Side-chain replacements in a nanobody against a YCII-related protein

The starting design was a 126-residue nanobody modelled against a YCII-related domain-containing protein from Bacillales, with all three CDRs and some framework at the interface. The structures and binding effects here were all computed, and none was measured.

Target sequence: MKFVIHFTTGTAWKQGQPHWKQGLVPHREYVREALAKGILIAGGPFMDHTGGLIILEVDSIEEAQEFAENDPAVIDKKFEAAIYPWEPLEGIFN

Starting nanobody: QVQLVESGGGLVQPGGSLRLSCAASGSTLSSSIMGWYRQAPGKQRELVAHIEDDGYIFYADSVKGRFTISRDNAKNTVYLQMNSLKPEDTAVYYCNEYRYTRTYFLGFGDDGEDSWGQGTQVTVSS

Backbone model:
């Protein structure tokens, strides 16, 4: 099943600073590990510095929630995560 | 090593215009992001606009529709055209180059190198 995780800025986000100044390397490594495990479909930062989006392939919403809760950026309150079950219709995801 | 020199600041009435220039010298062919930041007294330095080497442009909400960033690669210069200036635009404006040393799947590393100019004062006052 596919899940969209929409990251928005959390309380530790440095306002007026671009995404590369937020200390997100641990988050990027965490997401890169998901790619290596084959559960990350796509992702990237929004270029307006308001957050980002990832798309996971996991078996349940509980697995997607656990993934988001263990993200260093969520733990450090740099991001908040919202999770949406997602059914791609026509395109490169199917 | 790059050196950045800003120019074009000054005193202007509300509704007026200024054009800032940032001349860069030194090697700039590595992947980099050029930008303008500003710092008002007692406030933190904040991003105003940036332009990536592929031409993607960002503006802060407070300046959208009034400011335009542009680059002249032949002159190695980045500009900020500031129109419809307001008193809240009063600040020291800094040119920045952010050279990222690594790319990650989800964007640029936060261990890149910043180069900063010395700043140019913009004062908007009636």

Numbering runs sequentially along each chain, and residues are the nanobody's unless marked as the target's. Ile33, His50, Tyr98 and Phe108 gathered around target Trp20. CDR2 lay against the target's Met47–His49 loop, while CDR3 reached across to its Arg28 helix.

The first mutant combined F105Y and F108L. Phe105 had rested on target Leu35, Leu40, Ala42 and Gly43, and Phe108 had touched target Trp20 and hydrogen-bonded through its backbone to target Arg28. The predicted consequence was much weaker binding, with no reliable pose. A hydroxyl on a greasy patch or the missing ring could have been responsible.

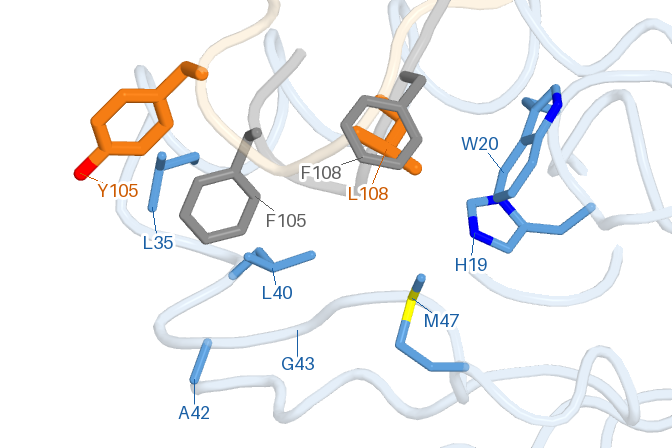
F105Y and F108L near target Trp20, Leu35 and Leu40, with old side chains gray, new ones orange and target residues blue. Throughout, dashed lines are the polar contacts of just the one model drawn; some don't hold up in repeat predictions, and the text doesn't count them.

Next came H50F, E52V, L106E and F108W. His50 had touched target Trp20 and hydrogen-bonded to target His49, Glu52 had grazed target Met47, Leu106 had met target Val31, Gly43 and Gly44, and Phe108 sat as before. The verdict was a large predicted loss, and the complex could not be placed with confidence. Putting a charge on a nonpolar surface and removing the histidine's hydrogen bond were both plausible costs.

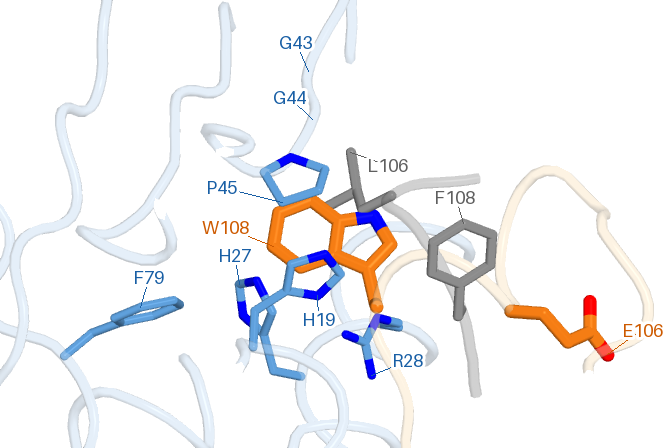
F108W and L106E, overlaid on the earlier pose, near target His27, Arg28 and Pro45.

R102D and F105W replaced an arginine with no lasting contact and the phenylalanine on the target's Leu35 patch. The pair was predicted to make the nanobody bind better, and it became the best design so far. Neither new residue held a steady contact, and Tyr104 left target Arg28, so the contacts did not explain the gain.

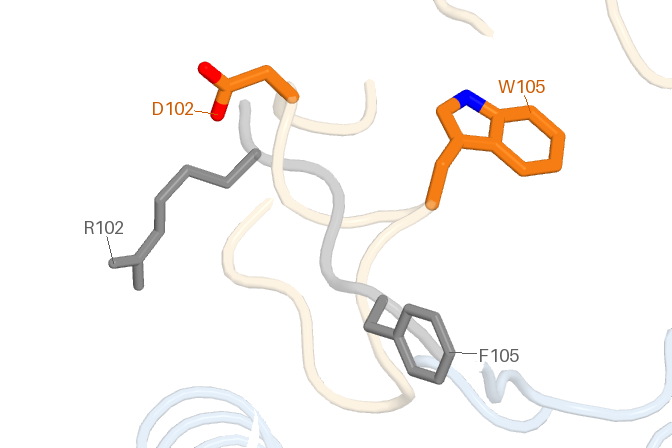
R102D and F105W, with the old binder overlaid on the new pose and no target residue close enough to draw.

On that background came F58L, Y98G, G107R and D114Y. Phe58 had lain on target Asp48 and His49, Tyr98 on target Trp20, and Gly107 just beside target Pro45, while Asp114 had paired with target Lys21. The predicted effect was far weaker binding. No dependable pose emerged, perhaps because two rings and a salt bridge went at once.

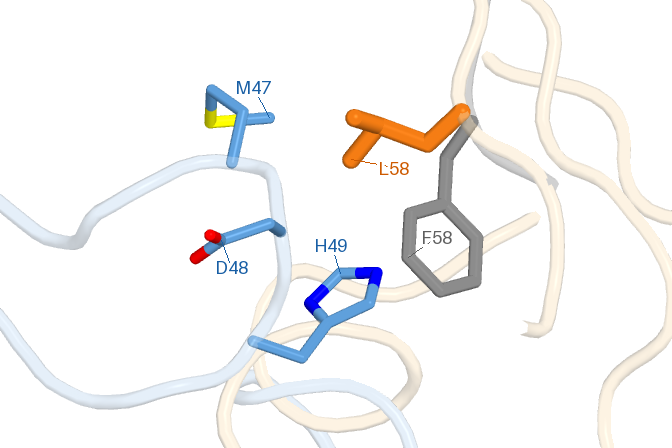
F58L, overlaid on the earlier pose, beside target Met47, Asp48 and His49.

Another mutant carried Y56F, Y98S, G107L and G109E. Tyr56 had touched target Met47 and Tyr98 target Trp20, while the glycines had brushed target Pro45, Leu24, Val25 and Arg28. Binding was expected to fall far below that of the best design so far. Phe56 and Ser98 kept their partners, but Leu107 met target Glu29 and Phe108 lost target His27 and Gly44. Side chains on the flanking glycines may have pulled that ring out of place.

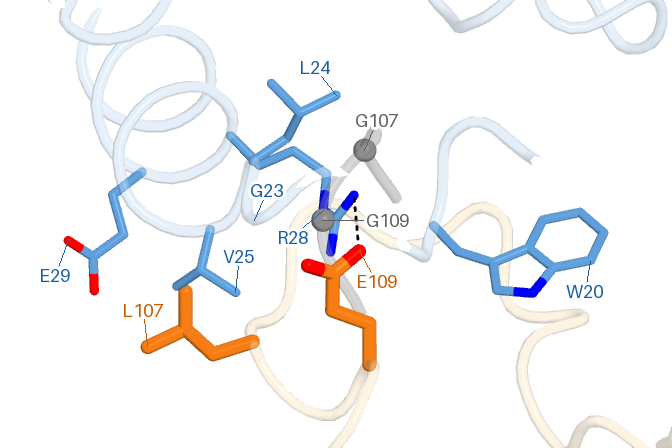
G107L and G109E near target Val25, Arg28 and Glu29, with the old binder overlaid on the new pose.

I33V, F58Y, Y100F and F108W were then tried together. Ile33 had touched target Trp20, Phe58 target Asp48 and His49, and Tyr100 nothing consistently. Phe108 by now sat among target His27, Gly44, Pro45 and Phe79. The computed consequence was stronger binding, and all four were kept. Val33 and Tyr58 retained their partners, Phe100 joined the packing on target Trp20, and Trp108 reached target Ile54 in place of Phe79. Fuller aromatic packing probably helped, though no single replacement could be credited.

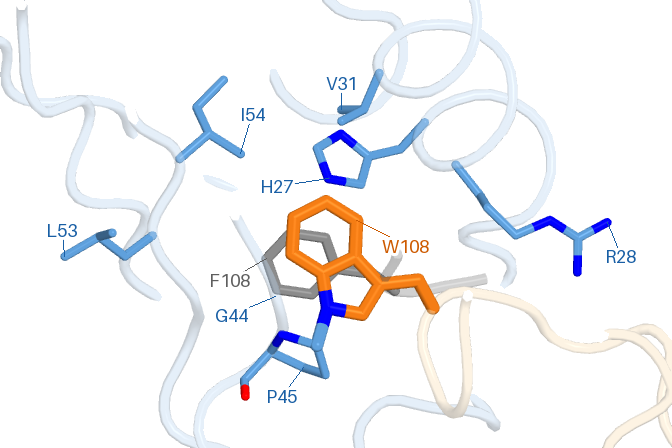
F108W among target His27, Gly44, Pro45 and Ile54.

The following mutant had D102E, L106F, G109T and D111R. Asp102 and Leu106 had lacked stable contacts, Gly109 had skimmed target Trp20, Leu24, Val25 and Arg28, and Asp111 had formed a salt bridge with that arginine. The prediction was a heavy loss. Glu102 paired with target Arg32, Phe106 covered the target's Leu35 patch, and Thr109 hydrogen-bonded to target Arg28. However, Arg111 put a positive charge beside that same arginine and Trp108 lost target Ile54, which may have outweighed the additions.

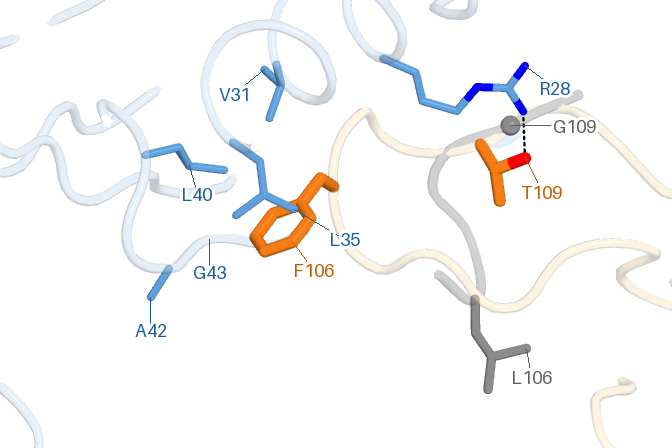
L106F and G109T near target Arg28, Val31 and Leu35, with the old binder overlaid on the new pose.

E52F and Y98H changed a glutamate lying on target Met47 and a tyrosine on target Trp20 and Lys21. This mutant was predicted to bind about the same, and it was not kept. Phe52 added packing on target Trp20 and Trp108 hydrogen-bonded to target His27, while His98 lost target Lys21. The effects may have cancelled.

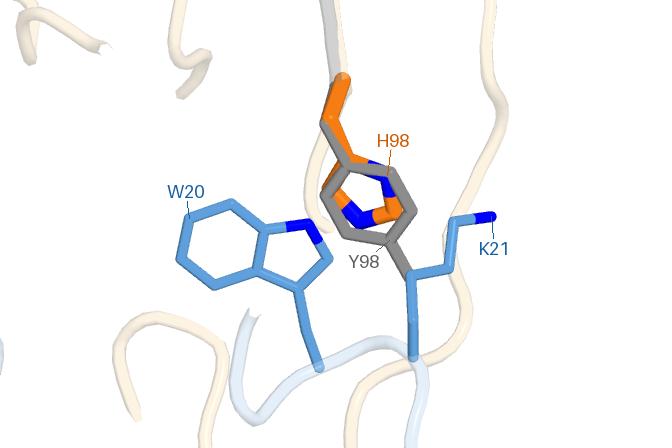
Y98H beside target Trp20 and Lys21.

E52F returned with Y58G, Y98K and D102L. Glu52 and Tyr98 sat as just described, Tyr58 had covered target Asp48 and His49, and Asp102 had no regular partner. Binding was computed to be much weaker, and no trustworthy pose was found. Stripping the ring from position 58 and bringing a lysine near target Lys21 were reasonable suspects.

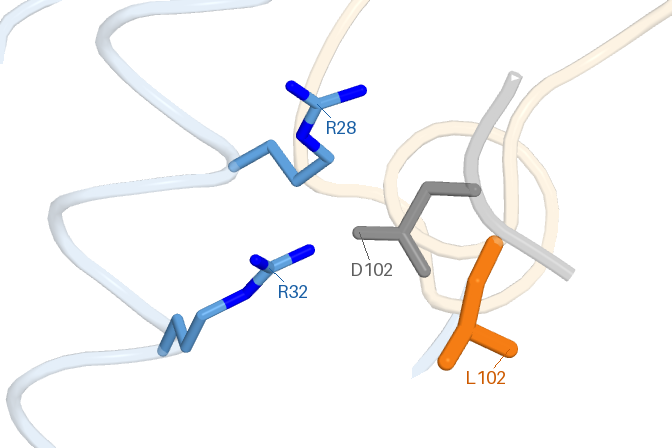
D102L, overlaid on the earlier pose, near target Arg28 and Arg32.

Y98R and W108Q replaced the tyrosine on target Trp20 and Lys21 and the tryptophan among target His27, Gly44, Pro45 and Ile54. Expected binding fell far short of the best design so far. The pose shifted, Arg98 sat close to the like-charged target Lys21, and Gln108 only grazed target Arg28. Repulsion and an emptied pocket probably both contributed.

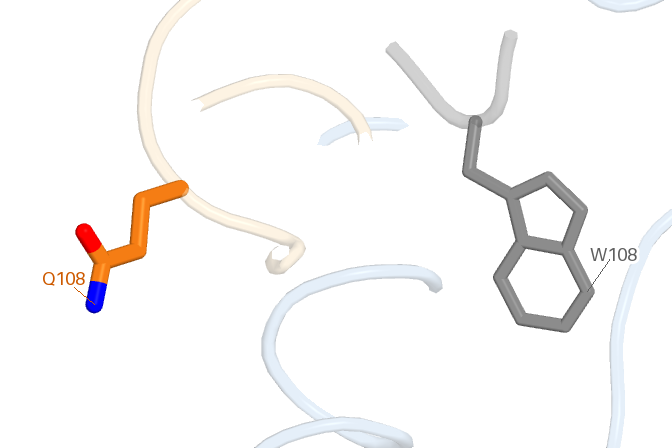
W108Q, with the old binder overlaid on the new pose and no target residue close enough to draw.

G109V and D114L altered the glycine skimming the target's Arg28 helix and the aspartate paired with target Lys21. The modelled consequence was greatly weakened binding, without a credible pose. Leucine could not maintain the salt bridge, and a branched valine may have crowded the loop.

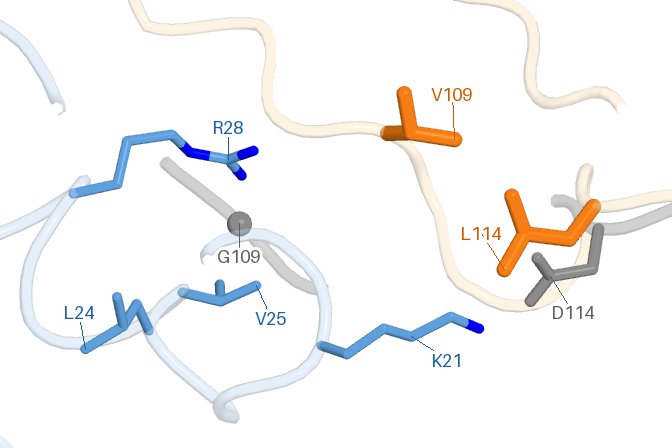
G109V and D114L, overlaid on the earlier pose, near target Lys21, Val25 and Arg28.

L29S and E52Y changed a leucine with no persistent contact and the glutamate on target Met47. The verdict was a predicted gain, making this the best design so far. Ser29 also lacked a steady contact, but Tyr52 packed on target Trp20 and Met47 and hydrogen-bonded to the methionine's backbone. Phe52 had offered the same packing without that bond, so the hydroxyl may have mattered, although the accompanying replacements differed.

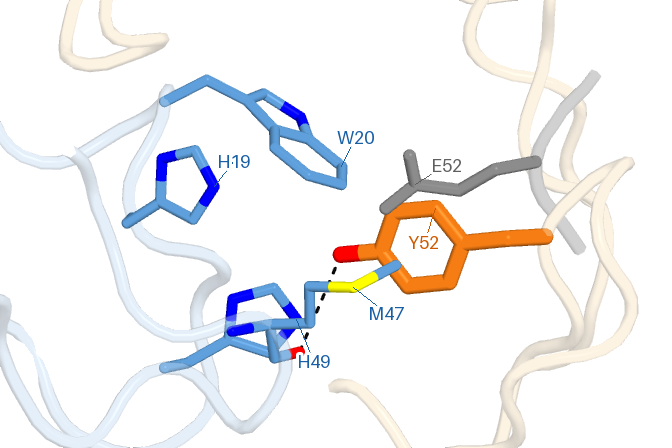
E52Y beside target Trp20, Met47 and His49.

From there came Y52L, Y58T, Y98W and F100M. Tyr52, Tyr98 and Phe100 had all touched target Trp20, and Tyr58 had covered target Asp48 and His49. These were predicted to make the nanobody bind far worse. Trp98 stayed on target Trp20, but positions 50, 52 and 100 all lost it. Thr58 gained a hydrogen bond to the target's Met47 backbone, which apparently could not make up for dismantling the aromatic cluster.

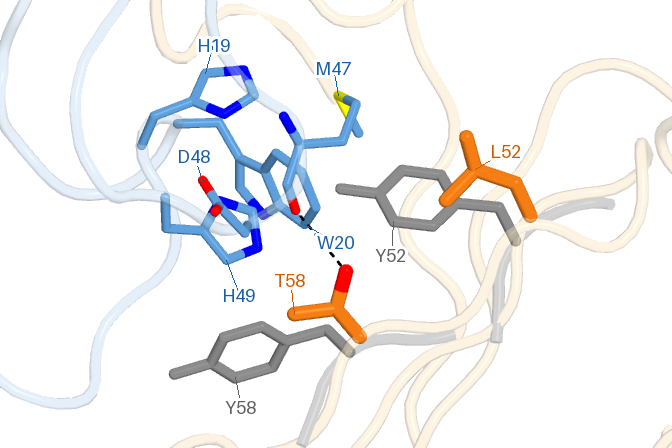
Y52L and Y58T near target Trp20, Met47 and Asp48.

H50L and D110V replaced the histidine hydrogen-bonded to target His49 and an aspartate now paired with target Lys21. The predicted effect was much weaker binding. Leu50 still packed on target Trp20 and His49, Val110 met target Leu24 and Arg28, and Tyr52 switched its hydrogen bond to target His49. Both original polar links were gone, and nonpolar packing seemed a poor substitute, even with a new salt bridge from Asp102 to target Arg28.

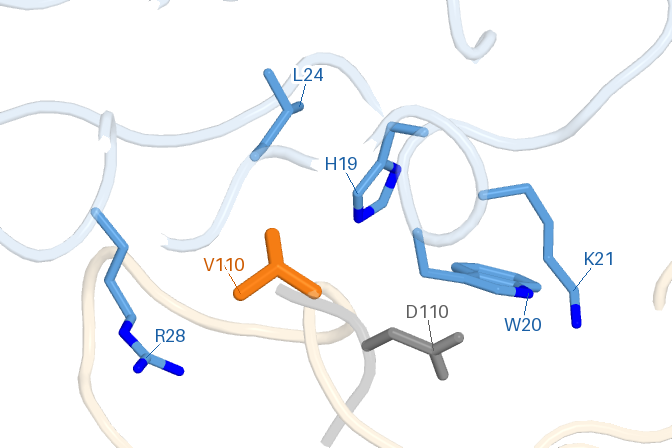
D110V near target Lys21, Leu24 and Arg28.

Y56F and W105P changed the tyrosine on target Met47 and a tryptophan with no settled contact. Binding was expected to be on par with the best design so far, which stayed in place. Phe56 touched target Met47 and Asp48, and Pro105 found no partner, suggesting that neither the hydroxyl at 56 nor the ring at 105 was essential.

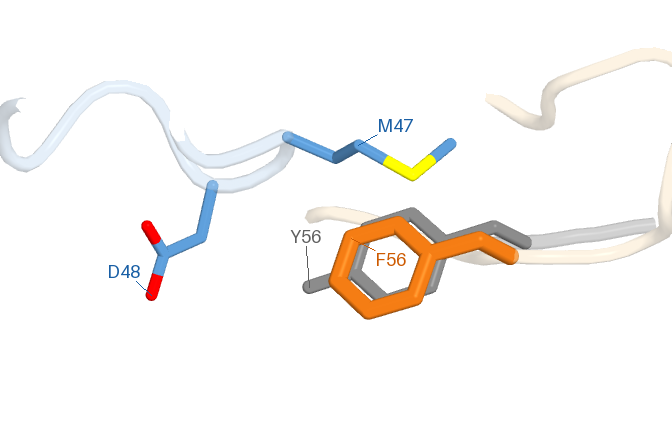
Y56F beside target Met47 and Asp48.

Y52P and Y58K replaced the tyrosine bridging target Trp20 and Met47 and the one on target Asp48 and His49. The predicted consequence was severely weakened binding. Lys58 kept its partners and hydrogen-bonded to the target's Asp48 backbone, but Pro52 lost its contacts and framework Leu47 left target Pro18. Losing the ring at 52 was a likely cause, though it was not isolated.

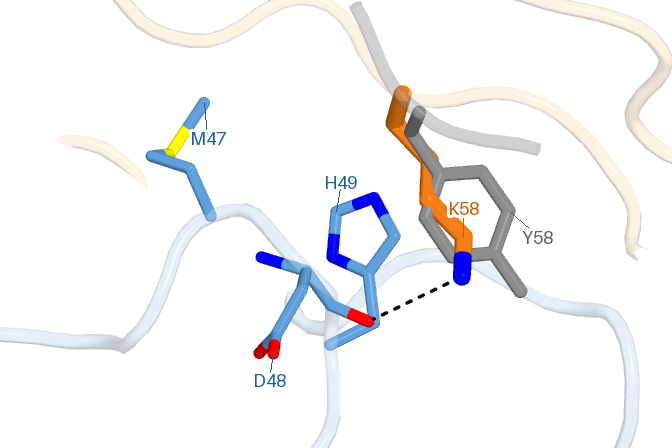
Y58K beside target Met47, Asp48 and His49.

The best design overall carried L29S, I33V, E52Y, F58Y, Y100F, R102D, F105W and F108W. It had a confidently modelled interface and was predicted to bind far better than the start.

Final nanobody: QVQLVESGGGLVQPGGSLRLSCAASGSTSSSSVMGWYRQAPGKQRELVAHIYDDGYIYYADSVKGRFTISRDNAKNTVYLQMNSLKPEDTAVYYCNEYRFTDTYWLGWGDDGEDSWGQGTQVTVSS

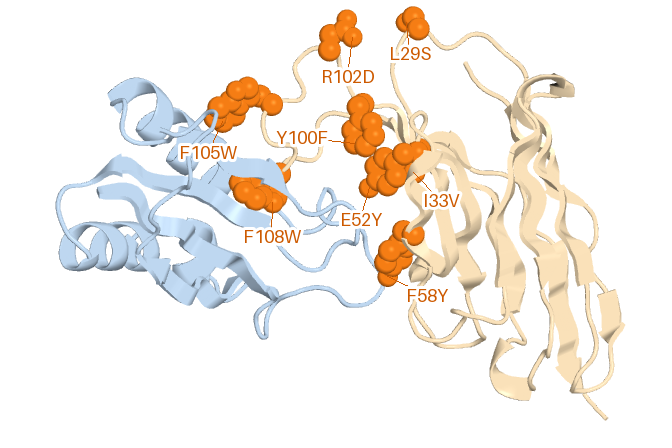
The final complex, with the target pale blue, the nanobody pale orange and side chains that differ from the start as orange spheres.

For this target, the predictions favored a mostly aromatic enclosure of its Trp20, built from Val33, His50, Tyr52, Tyr98 and Phe100. Its Met47–His49 loop suited rings at 56 and 58 and hydrogen-bonding side chains at 50 and 52. A large aromatic at 108 filled the pocket formed by target Leu24, His27, Gly44, Pro45, Gly52, Ile54 and Phe79. Aspartates at 110 and 114 matched target Lys21, and one at 111 matched target Arg28, while framework Tyr37, Arg45 and Leu47 held the target's Gly16–Pro18 stretch.

With the caution that every mutant carried several replacements, the predictions argued against positive charges near target Lys21 or Arg28, removing those aspartates, trading interface rings for nonaromatic side chains, and enlarging Gly107 or Gly109.